# Nanobody substitutions against a polymerase beta nucleotidyltransferase domain

The target is a polymerase beta nucleotidyltransferase domain-containing protein from Methanohalophilus halophilus.

Target sequence: MITFCQRNDIAFLGLFGSFSRREQTRDSDIDLLVSFSETKSLIDHIRMEEELEDLLGIKVDLVTEKSLSPYISSHIRQDLKILYCEG

Starting nanobody, numbered sequentially along the chain: EVQLVESGGGVVQPGGSLRLSCAASGSIDDIIVMAWYRQAPGKQRELVALININDSIRSADSVKGRFTISRVNAKDTVYLQMNSLRPEDTALYYCYMLGVRGRILVEYWGQGTLVTVSS

Co-folded model of the target and the binder:
Amino acid sequence: MITFCQRNDIAFLGLFGSFSRREQTRDSDIDLLVSFSETKSLIDHIRMEEELEDLLGIKVDLVTEKSLSPYISSHIRQDLKILYCEG
Amino acid sequence: EVQLVESGGGVVQPGGSLRLSCAASGSIDDIIVMAWYRQAPGKQRELVALININDSIRSADSVKGRFTISRVNAKDTVYLQMNSLRPEDTALYYCYMLGVRGRILVEYWGQGTLVTVSS
């Protein structure tokens, strides 16, 4: 995970949603919140989701901080568990 | 500090079997993934098999049908049953876990257990 973050210019990666709250079901996606230190394309985003799915064996929903409204962002931060934070 | 402790490695003849086990030395709140990786001399570390919190399993093509991963949720323990072993399976086998500690996710790696398959 750390090597993956460094390789992809990830400044932050955190877990939220049902997996963070222990409410996941068999069909739940794992929700990951991400921010980048460099601009990333849509193709980069899709590739990173697929790589994370390979590492976890679970379908990944990779959400950027920039895509969130302030209301949703505050709600997510209550559940957030930090996996990687660039120091 | 939580450490992963592997056991069950050793020397075995081709066609033989081994069972690797790995247990956490402390408590991990929620384990998202348990896995076995291996590294042969001069090669990169590669995934052998994983089992996740949903009990879904993935295995490398090279071990499919021969190796079986399983876990005991109550004990933070993962096993790898290795059957029909080949010389190409000779490697250092590492236990891996991704788990929750408070408000962070932590990667845990074992020190490795050596498996040698030789005639």

All structures and outcomes here are computed predictions, and none has been checked by experiment.

## 1. V33L

The first variant, with V33L in CDR1, scored far below the starting design, which remained the running best. The binder's V33 had rested against the target's L56, but with leucine there was no reliable binding pose. Leucine is longer and branches further from the backbone, so it may have crowded a site that fitted valine.

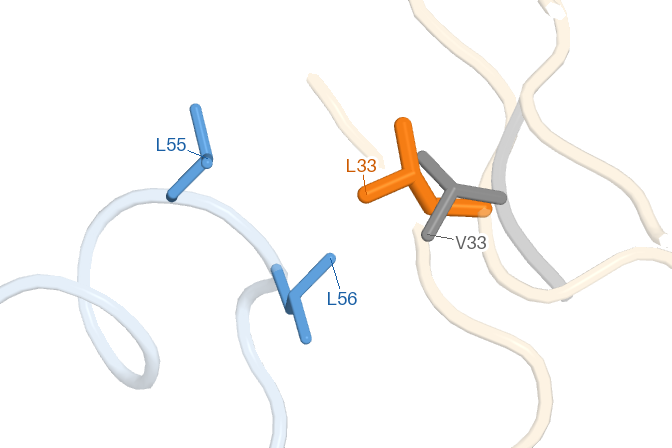
V33L near target L55 and L56, with the old side chain in gray, the new one in orange and target residues in blue. In every panel, a dashed line is a polar contact in that particular model; a bond that most other predictions lack is treated as absent in the text.

## 2. D30L

D30L, also in CDR1, brought a large predicted loss and was dropped. The aspartate had lain against the target's R22 and formed a salt bridge with it. Leucine cannot pair with arginine's positive charge, which may be why the variant found no convincing placement on the target.

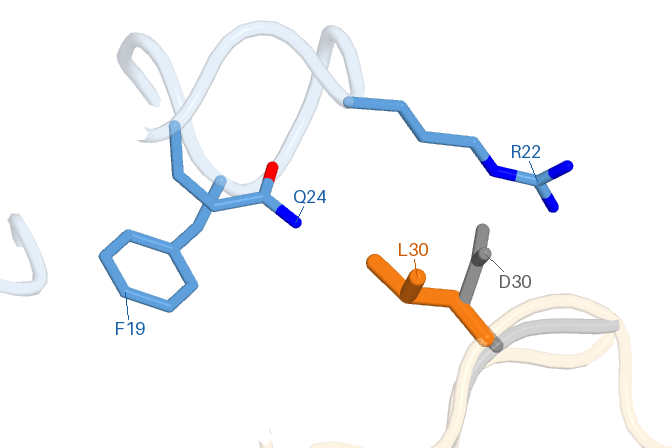
D30L with target F19, R22 and Q24.

## 3. N54S

With N54S in CDR2, predicted affinity was much lower, and the starting design stayed in place. The binder's asparagine had only brushed target F19, Q24, T25, R26 and I58, yet the serine variant had no dependable pose. Such light contacts explain little, though a smaller side chain may have left this patch too empty.

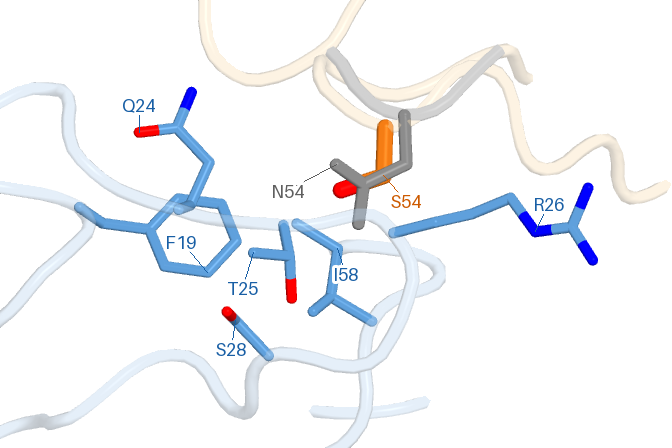
N54S among target F19, Q24, T25, R26, S28 and I58.

## 4. I53T

The neighboring substitution, I53T, made the modelled interaction much weaker and was discarded. The binder's I53 had leaned on the aromatic ring of target F19, while the threonine variant could not be placed with confidence. Threonine is also beta-branched, but is smaller and polar, and probably made a poorer partner for the ring.

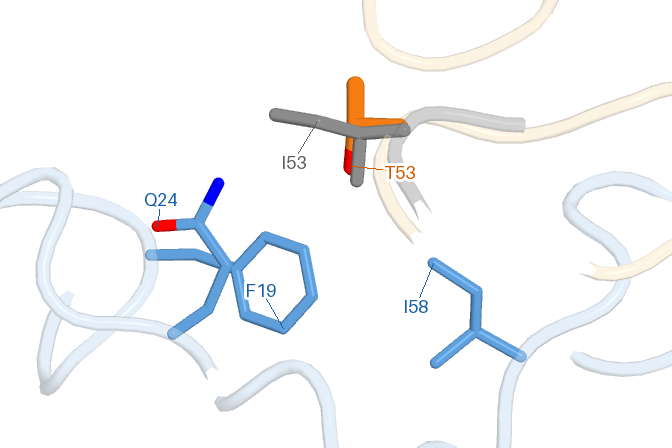
I53T beside target F19, Q24 and I58.

## 5. I32L

I32L in CDR1 gave a predicted gain and became the running best. The isoleucine had grazed the target's I30, and the leucine grazed the target's L15 instead. Moving the branch point may have helped the loop settle, but these faint contacts do not account for the gain.

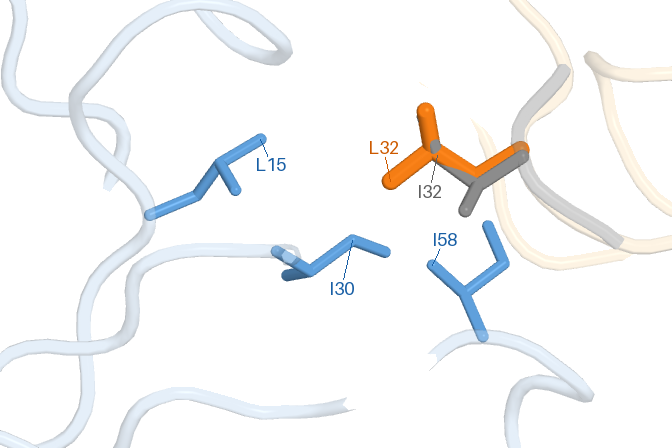
I32L with target L15, I30 and I58.

## 6. D30K

The D30K variant was expected to be a much weaker binder than the running best and was set aside. Aspartate had formed the salt bridge to target R22, and with lysine no credible pose emerged. Lysine would bring like charges together. Since neutral leucine had also fared badly, losing the acidic partner for R22 is the simplest shared explanation.

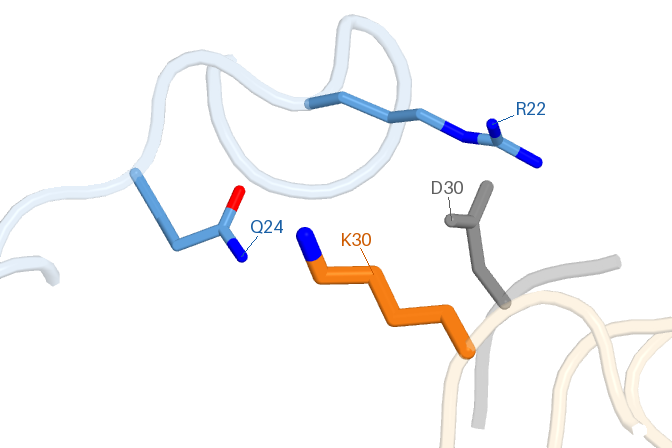
D30K near target R22 and Q24.

## 7. L50M, R58V and L105Y

Combining L50M and R58V in CDR2 with L105Y in CDR3 lowered predicted affinity, so none was kept. The methionine spread over target L55, L56 and G57, where leucine had met L56 alone. The valine only skimmed target G57, against which arginine had rested.

The tyrosine preserved the contacts with target L15 and L83 and the backbone hydrogen bond to I82, and also reached K81. Elsewhere, binder D30 gained a salt bridge to target K81, while binder I104 came away from target I82. Added contacts did not mean a better design, and the loss cannot be assigned to any one substitution.

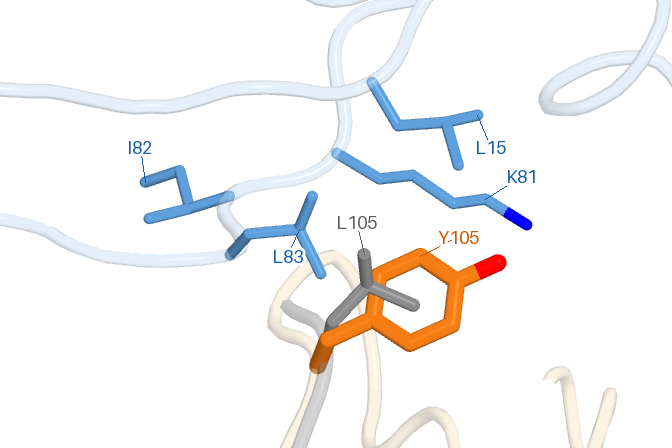
L105Y with target L15, K81, I82 and L83.

## 8. L50I, L98V and E107R

A variant carrying L50I in CDR2 and L98V and E107R in CDR3 scored far below the running best and went no further. It had no trustworthy pose. Previously, binder L50 had sat against target L56, and binder L98 had lightly touched L56 and L83. Binder E107 had lain against target M1, hydrogen bonding to the backbone of M1 and I2. Arginine cannot accept hydrogen bonds as glutamate does, making it a plausible cause, but the other substitutions may have contributed.

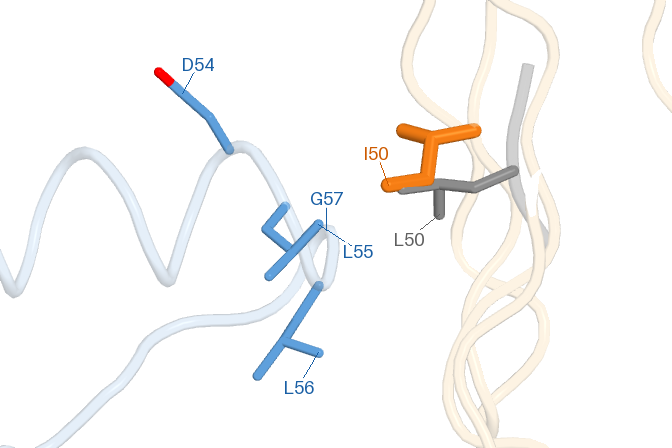
L50I near target D54, L55, L56 and G57.

## 9. I104L

Predicted affinity rose with I104L in CDR3, and this variant became the running best. Isoleucine had pressed against target I82, whereas leucine made only glancing contact with K81 and I82, so the contacts do not explain the gain. The flanking binder residues, R103 and L105, bonded to the backbone of that target strand, and leucine may have accommodated this pairing more easily.

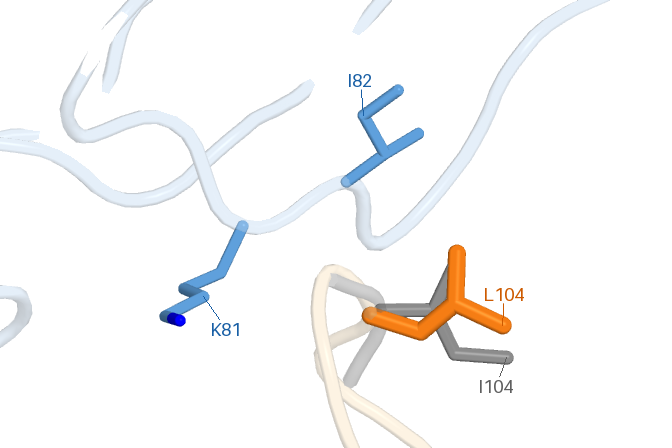
I104L beside target K81 and I82.

## 10. L50T, N54F and R103S

Together, L50T and N54F in CDR2 and R103S in CDR3 strengthened the modelled interaction, and all three entered the running best. Leucine at binder position 50 had contacted target L56. Threonine instead lay against L55 and hydrogen bonded to its backbone, something a leucine side chain cannot do. Binder V33, Y96 and framework residue L47 also closed onto target L55.

Where asparagine had made only faint contact, the phenylalanine nestled against target F19, Q24, T25, R26 and I58, and its backbone hydrogen bonded to R26. A broad ring is well suited to covering such a patch, although binder I53 lost its close contact with F19. Serine at binder position 103 retained arginine's main-chain hydrogen bond with target I82. The gain belongs to the combination, since none of these substitutions was made alone.

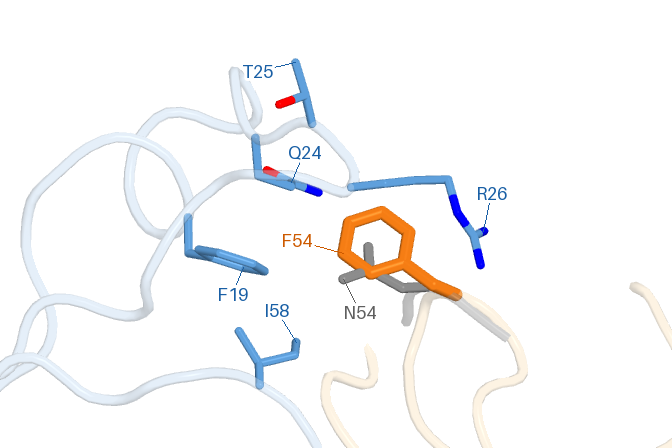
N54F among target F19, Q24, T25, R26 and I58.

## 11. Y96R

Y96R in CDR3 produced a large predicted loss and was not retained. The tyrosine had been one of the residues gathered around target L55, and the arginine variant lacked a reliable pose. Replacing an aromatic ring with a flexible, charged side chain probably deprived that leucine of nonpolar cover.

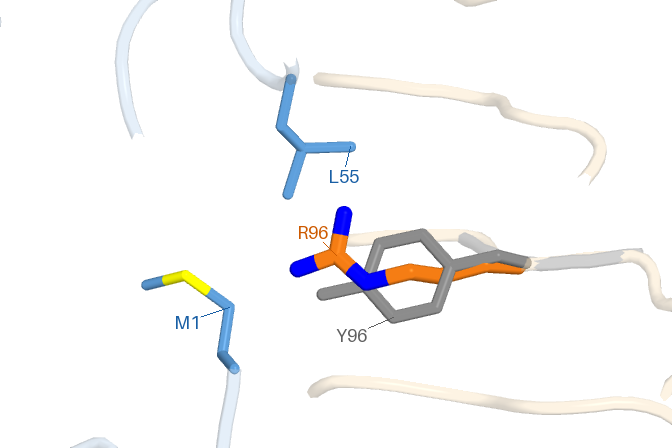
Y96R near target M1 and L55, with the variant laid onto the earlier design's pose.

## 12. N52I

The modelled interaction became much weaker with N52I in CDR2, leaving the running best unchanged. The asparagine had hydrogen bonded to the backbone of target L56 and G57 while resting on I58. No convincing pose was found with isoleucine. It might suit the nonpolar I58, but its side chain cannot supply hydrogen bonds, which likely mattered more.

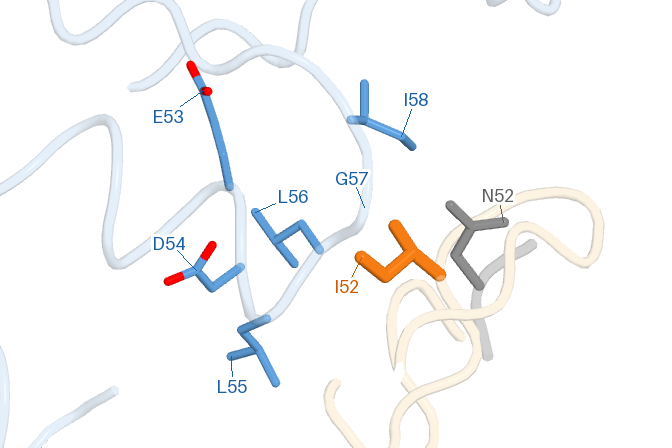
N52I near target E53, D54, L55, L56, G57 and I58, with the variant superimposed on the earlier design's pose.

## 13. E107D

E107D scored below the running best and was dropped. Like glutamate, aspartate hydrogen bonded to the backbone of target M1 and I2 and lay against M1, but it no longer fitted closely against I2. The charge was the same and the side chain one carbon shorter, suggesting that reach mattered as well as acidity.

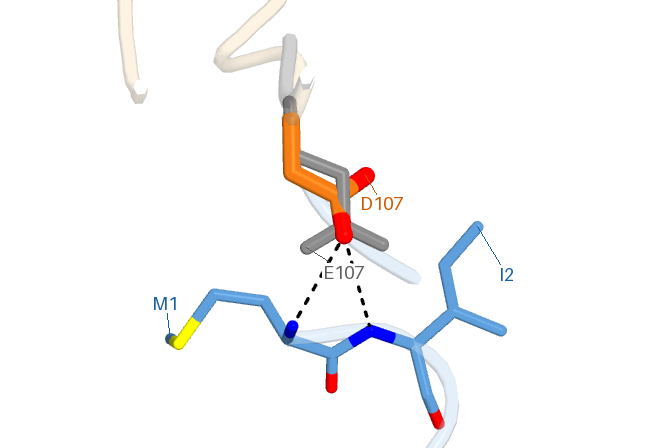
E107D with target M1 and I2.

## 14. I31F, I53V and R58K

The variant with I31F in CDR1 and I53V and R58K in CDR2 was expected to be a weaker binder and was not adopted. Neither residue at binder position 31 touched the target consistently. Position 53 stayed in loose contact, with target F19 and Q24 before and F19 and I58 after.

Lysine kept the salt bridge to target D54, but lacked arginine's hydrogen bond to the E53 backbone and its contact with G57. Binder L32 gained contact with target F19, while binder T50 lost its hydrogen bond to target L55. The missing hydrogen bonds may explain the loss, though the substitutions were not separated.

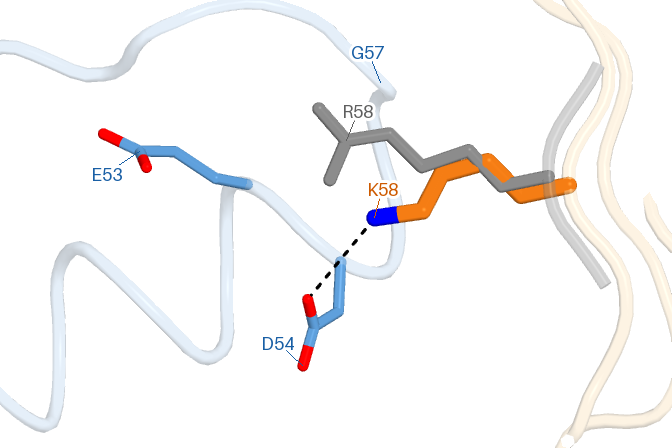
R58K near target E53, D54 and G57.

## 15. N52F, I53L and E107N

Predicted affinity fell sharply with N52F, I53L and E107N, and the variant was discarded. It could not be placed confidently on the target. Phenylalanine removed the amide that had bonded to the target's L56 and G57 backbone, and asparagine removed the charge beside target M1 and I2. Binder I53 had only grazed target F19 and Q24. Earlier single substitutions make positions 52 and 107 the likelier causes, without settling the matter.

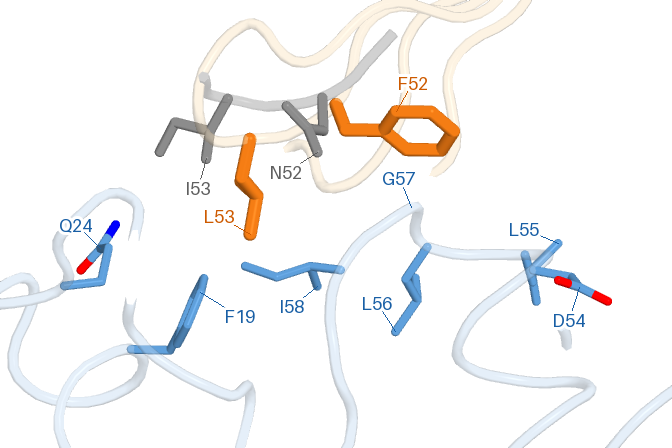
N52F and I53L with target F19, Q24, D54, L55, L56, G57 and I58.

## 16. A35I, S103T and E107G

A35I in CDR1, joined by S103T and E107G in CDR3, led to a large predicted loss, and none was carried forward. No dependable pose remained. Binder A35 had just reached target L55, and S103 had paired its backbone with target I82. Larger side chains could have crowded either site, while glycine removed the side chain that had engaged target M1 and I2. Any of these could have contributed.

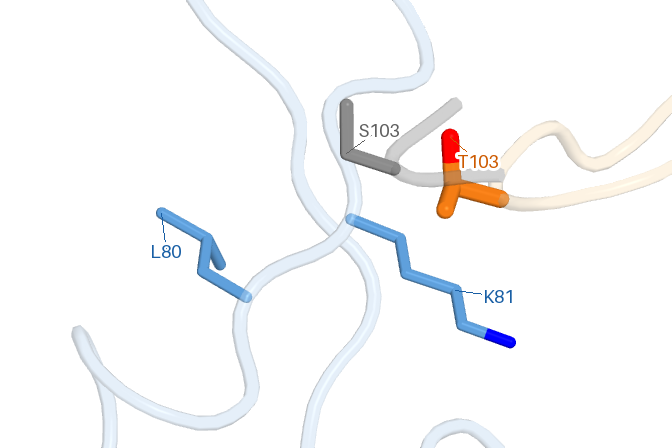
S103T near target L80 and K81.

## 17. D30N, T50I and Y96N

With D30N, T50I and Y96N, the design scored far below the running best, which was retained. Asparagine at binder position 30 still lay against target R22 and hydrogen bonded to the F19 backbone, but the salt bridge was gone. Isoleucine at 50 contacted target L56, giving up threonine's contact and hydrogen bond with L55. Asparagine at 96 had no lasting contact with the target.

Binder V33 and L47 also left target L55, and binder N52 lost its bond to the L56 backbone. Binder R58 gained close contact and a hydrogen bond with target D54, evidently too little to compensate. The loss probably reflected the breakup around L55 and the missing charge pair, in unknown shares.

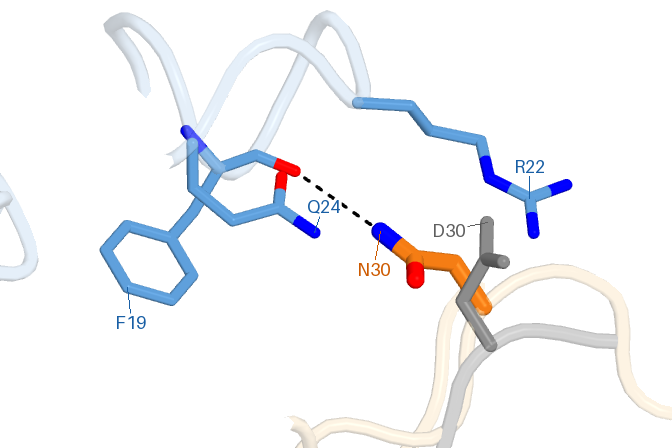
D30N with target F19, R22 and Q24.

## 18. E107Y

E107Y was expected to bind far more weakly and was set aside. Glutamate had fitted against target M1 and I2 and bonded to their backbone, while tyrosine gave no credible pose. A bulky, neutral ring was probably a poor replacement for a carboxylate at the start of the target chain. Of the replacements tried here, only aspartate had preserved a confident pose.

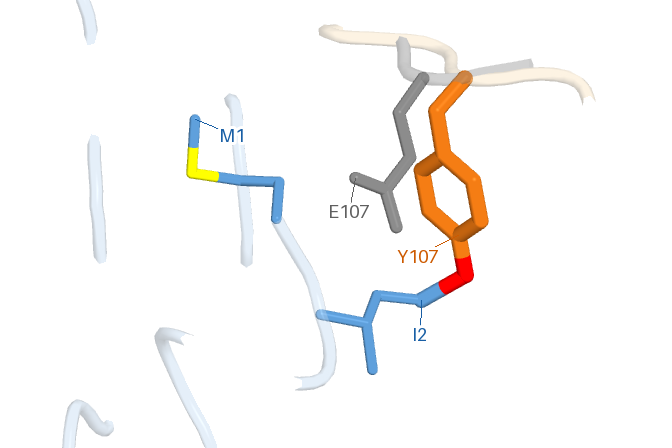
E107Y beside target M1 and I2.

## 19. F54G

F54G made the modelled interaction much weaker, so the running best kept its phenylalanine. The ring had covered target F19, Q24, T25, R26 and I58, whereas glycine made no stable contact. Binder I53 returned to target F19, but binder V33 and L47 lost contact with target L55, and T50 lost its hydrogen bond there. This single substitution suggests that the ring both filled its own patch and steadied the neighboring interface.

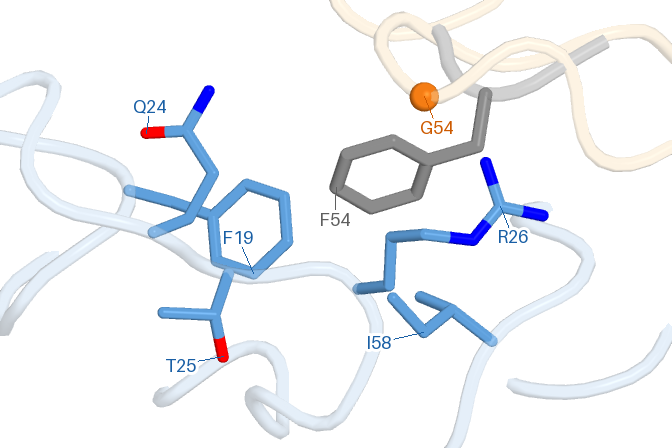
F54G with target F19, Q24, T25, R26 and I58.

## The resulting design

The overall best was variant 10, carrying I32L, L50T, N54F, R103S and I104L. It scored far above the starting design and had a confidently predicted interface.

Its sequence: EVQLVESGGGVVQPGGSLRLSCAASGSIDDILVMAWYRQAPGKQRELVATINIFDSIRSADSVKGRFTISRVNAKDTVYLQMNSLRPEDTALYYCYMLGVRGSLLVEYWGQGTLVTVSS

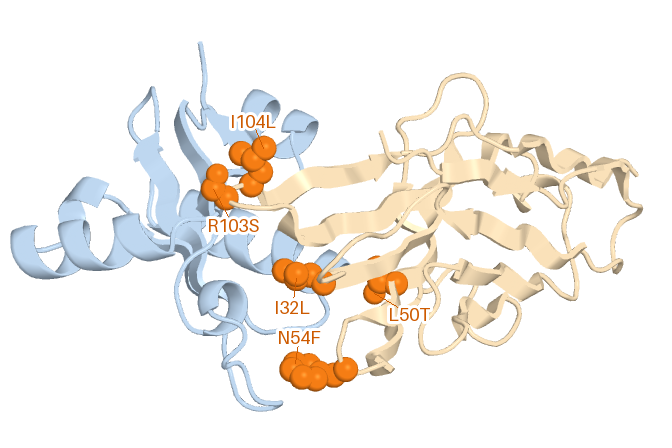
The whole final complex, with the target in pale blue, the binder in pale orange and side chains that differ from the start as orange spheres.

## What this target wants from a binder

Around target L55 and L56, the predictions favor close nonpolar cover from binder V33, L47 and Y96, with polar groups for the exposed backbone. Asparagine at binder position 52 bonded to target L56 and G57, and threonine at 50 to L55. Arginine at 58 paired with target D54 and reached the E53 backbone, although positions 50 and 58 were changed only in combinations.

They also favor a large aromatic residue at binder position 54, over target F19, Q24 to R26 and I58. Acidic residues suit two further sites: aspartate at 30 for target R22, and glutamate at 107, long enough to lie against both M1 and I2.

Along the target's K81 to L83 strand, the favored CDR3 hydrogen bonds through its backbone at positions 102, 103 and 105, supported by nonpolar V100 and L105. Leucine is preferred to isoleucine at binder positions 32 and 104, for reasons the contacts leave open.

The predictions argue against removing either acid, putting a small residue at 54, a nonpolar one at 52 or a charged one at 96. Even modest changes such as V33L and I53T brought large predicted losses, so chemical similarity alone is a poor guide at this interface.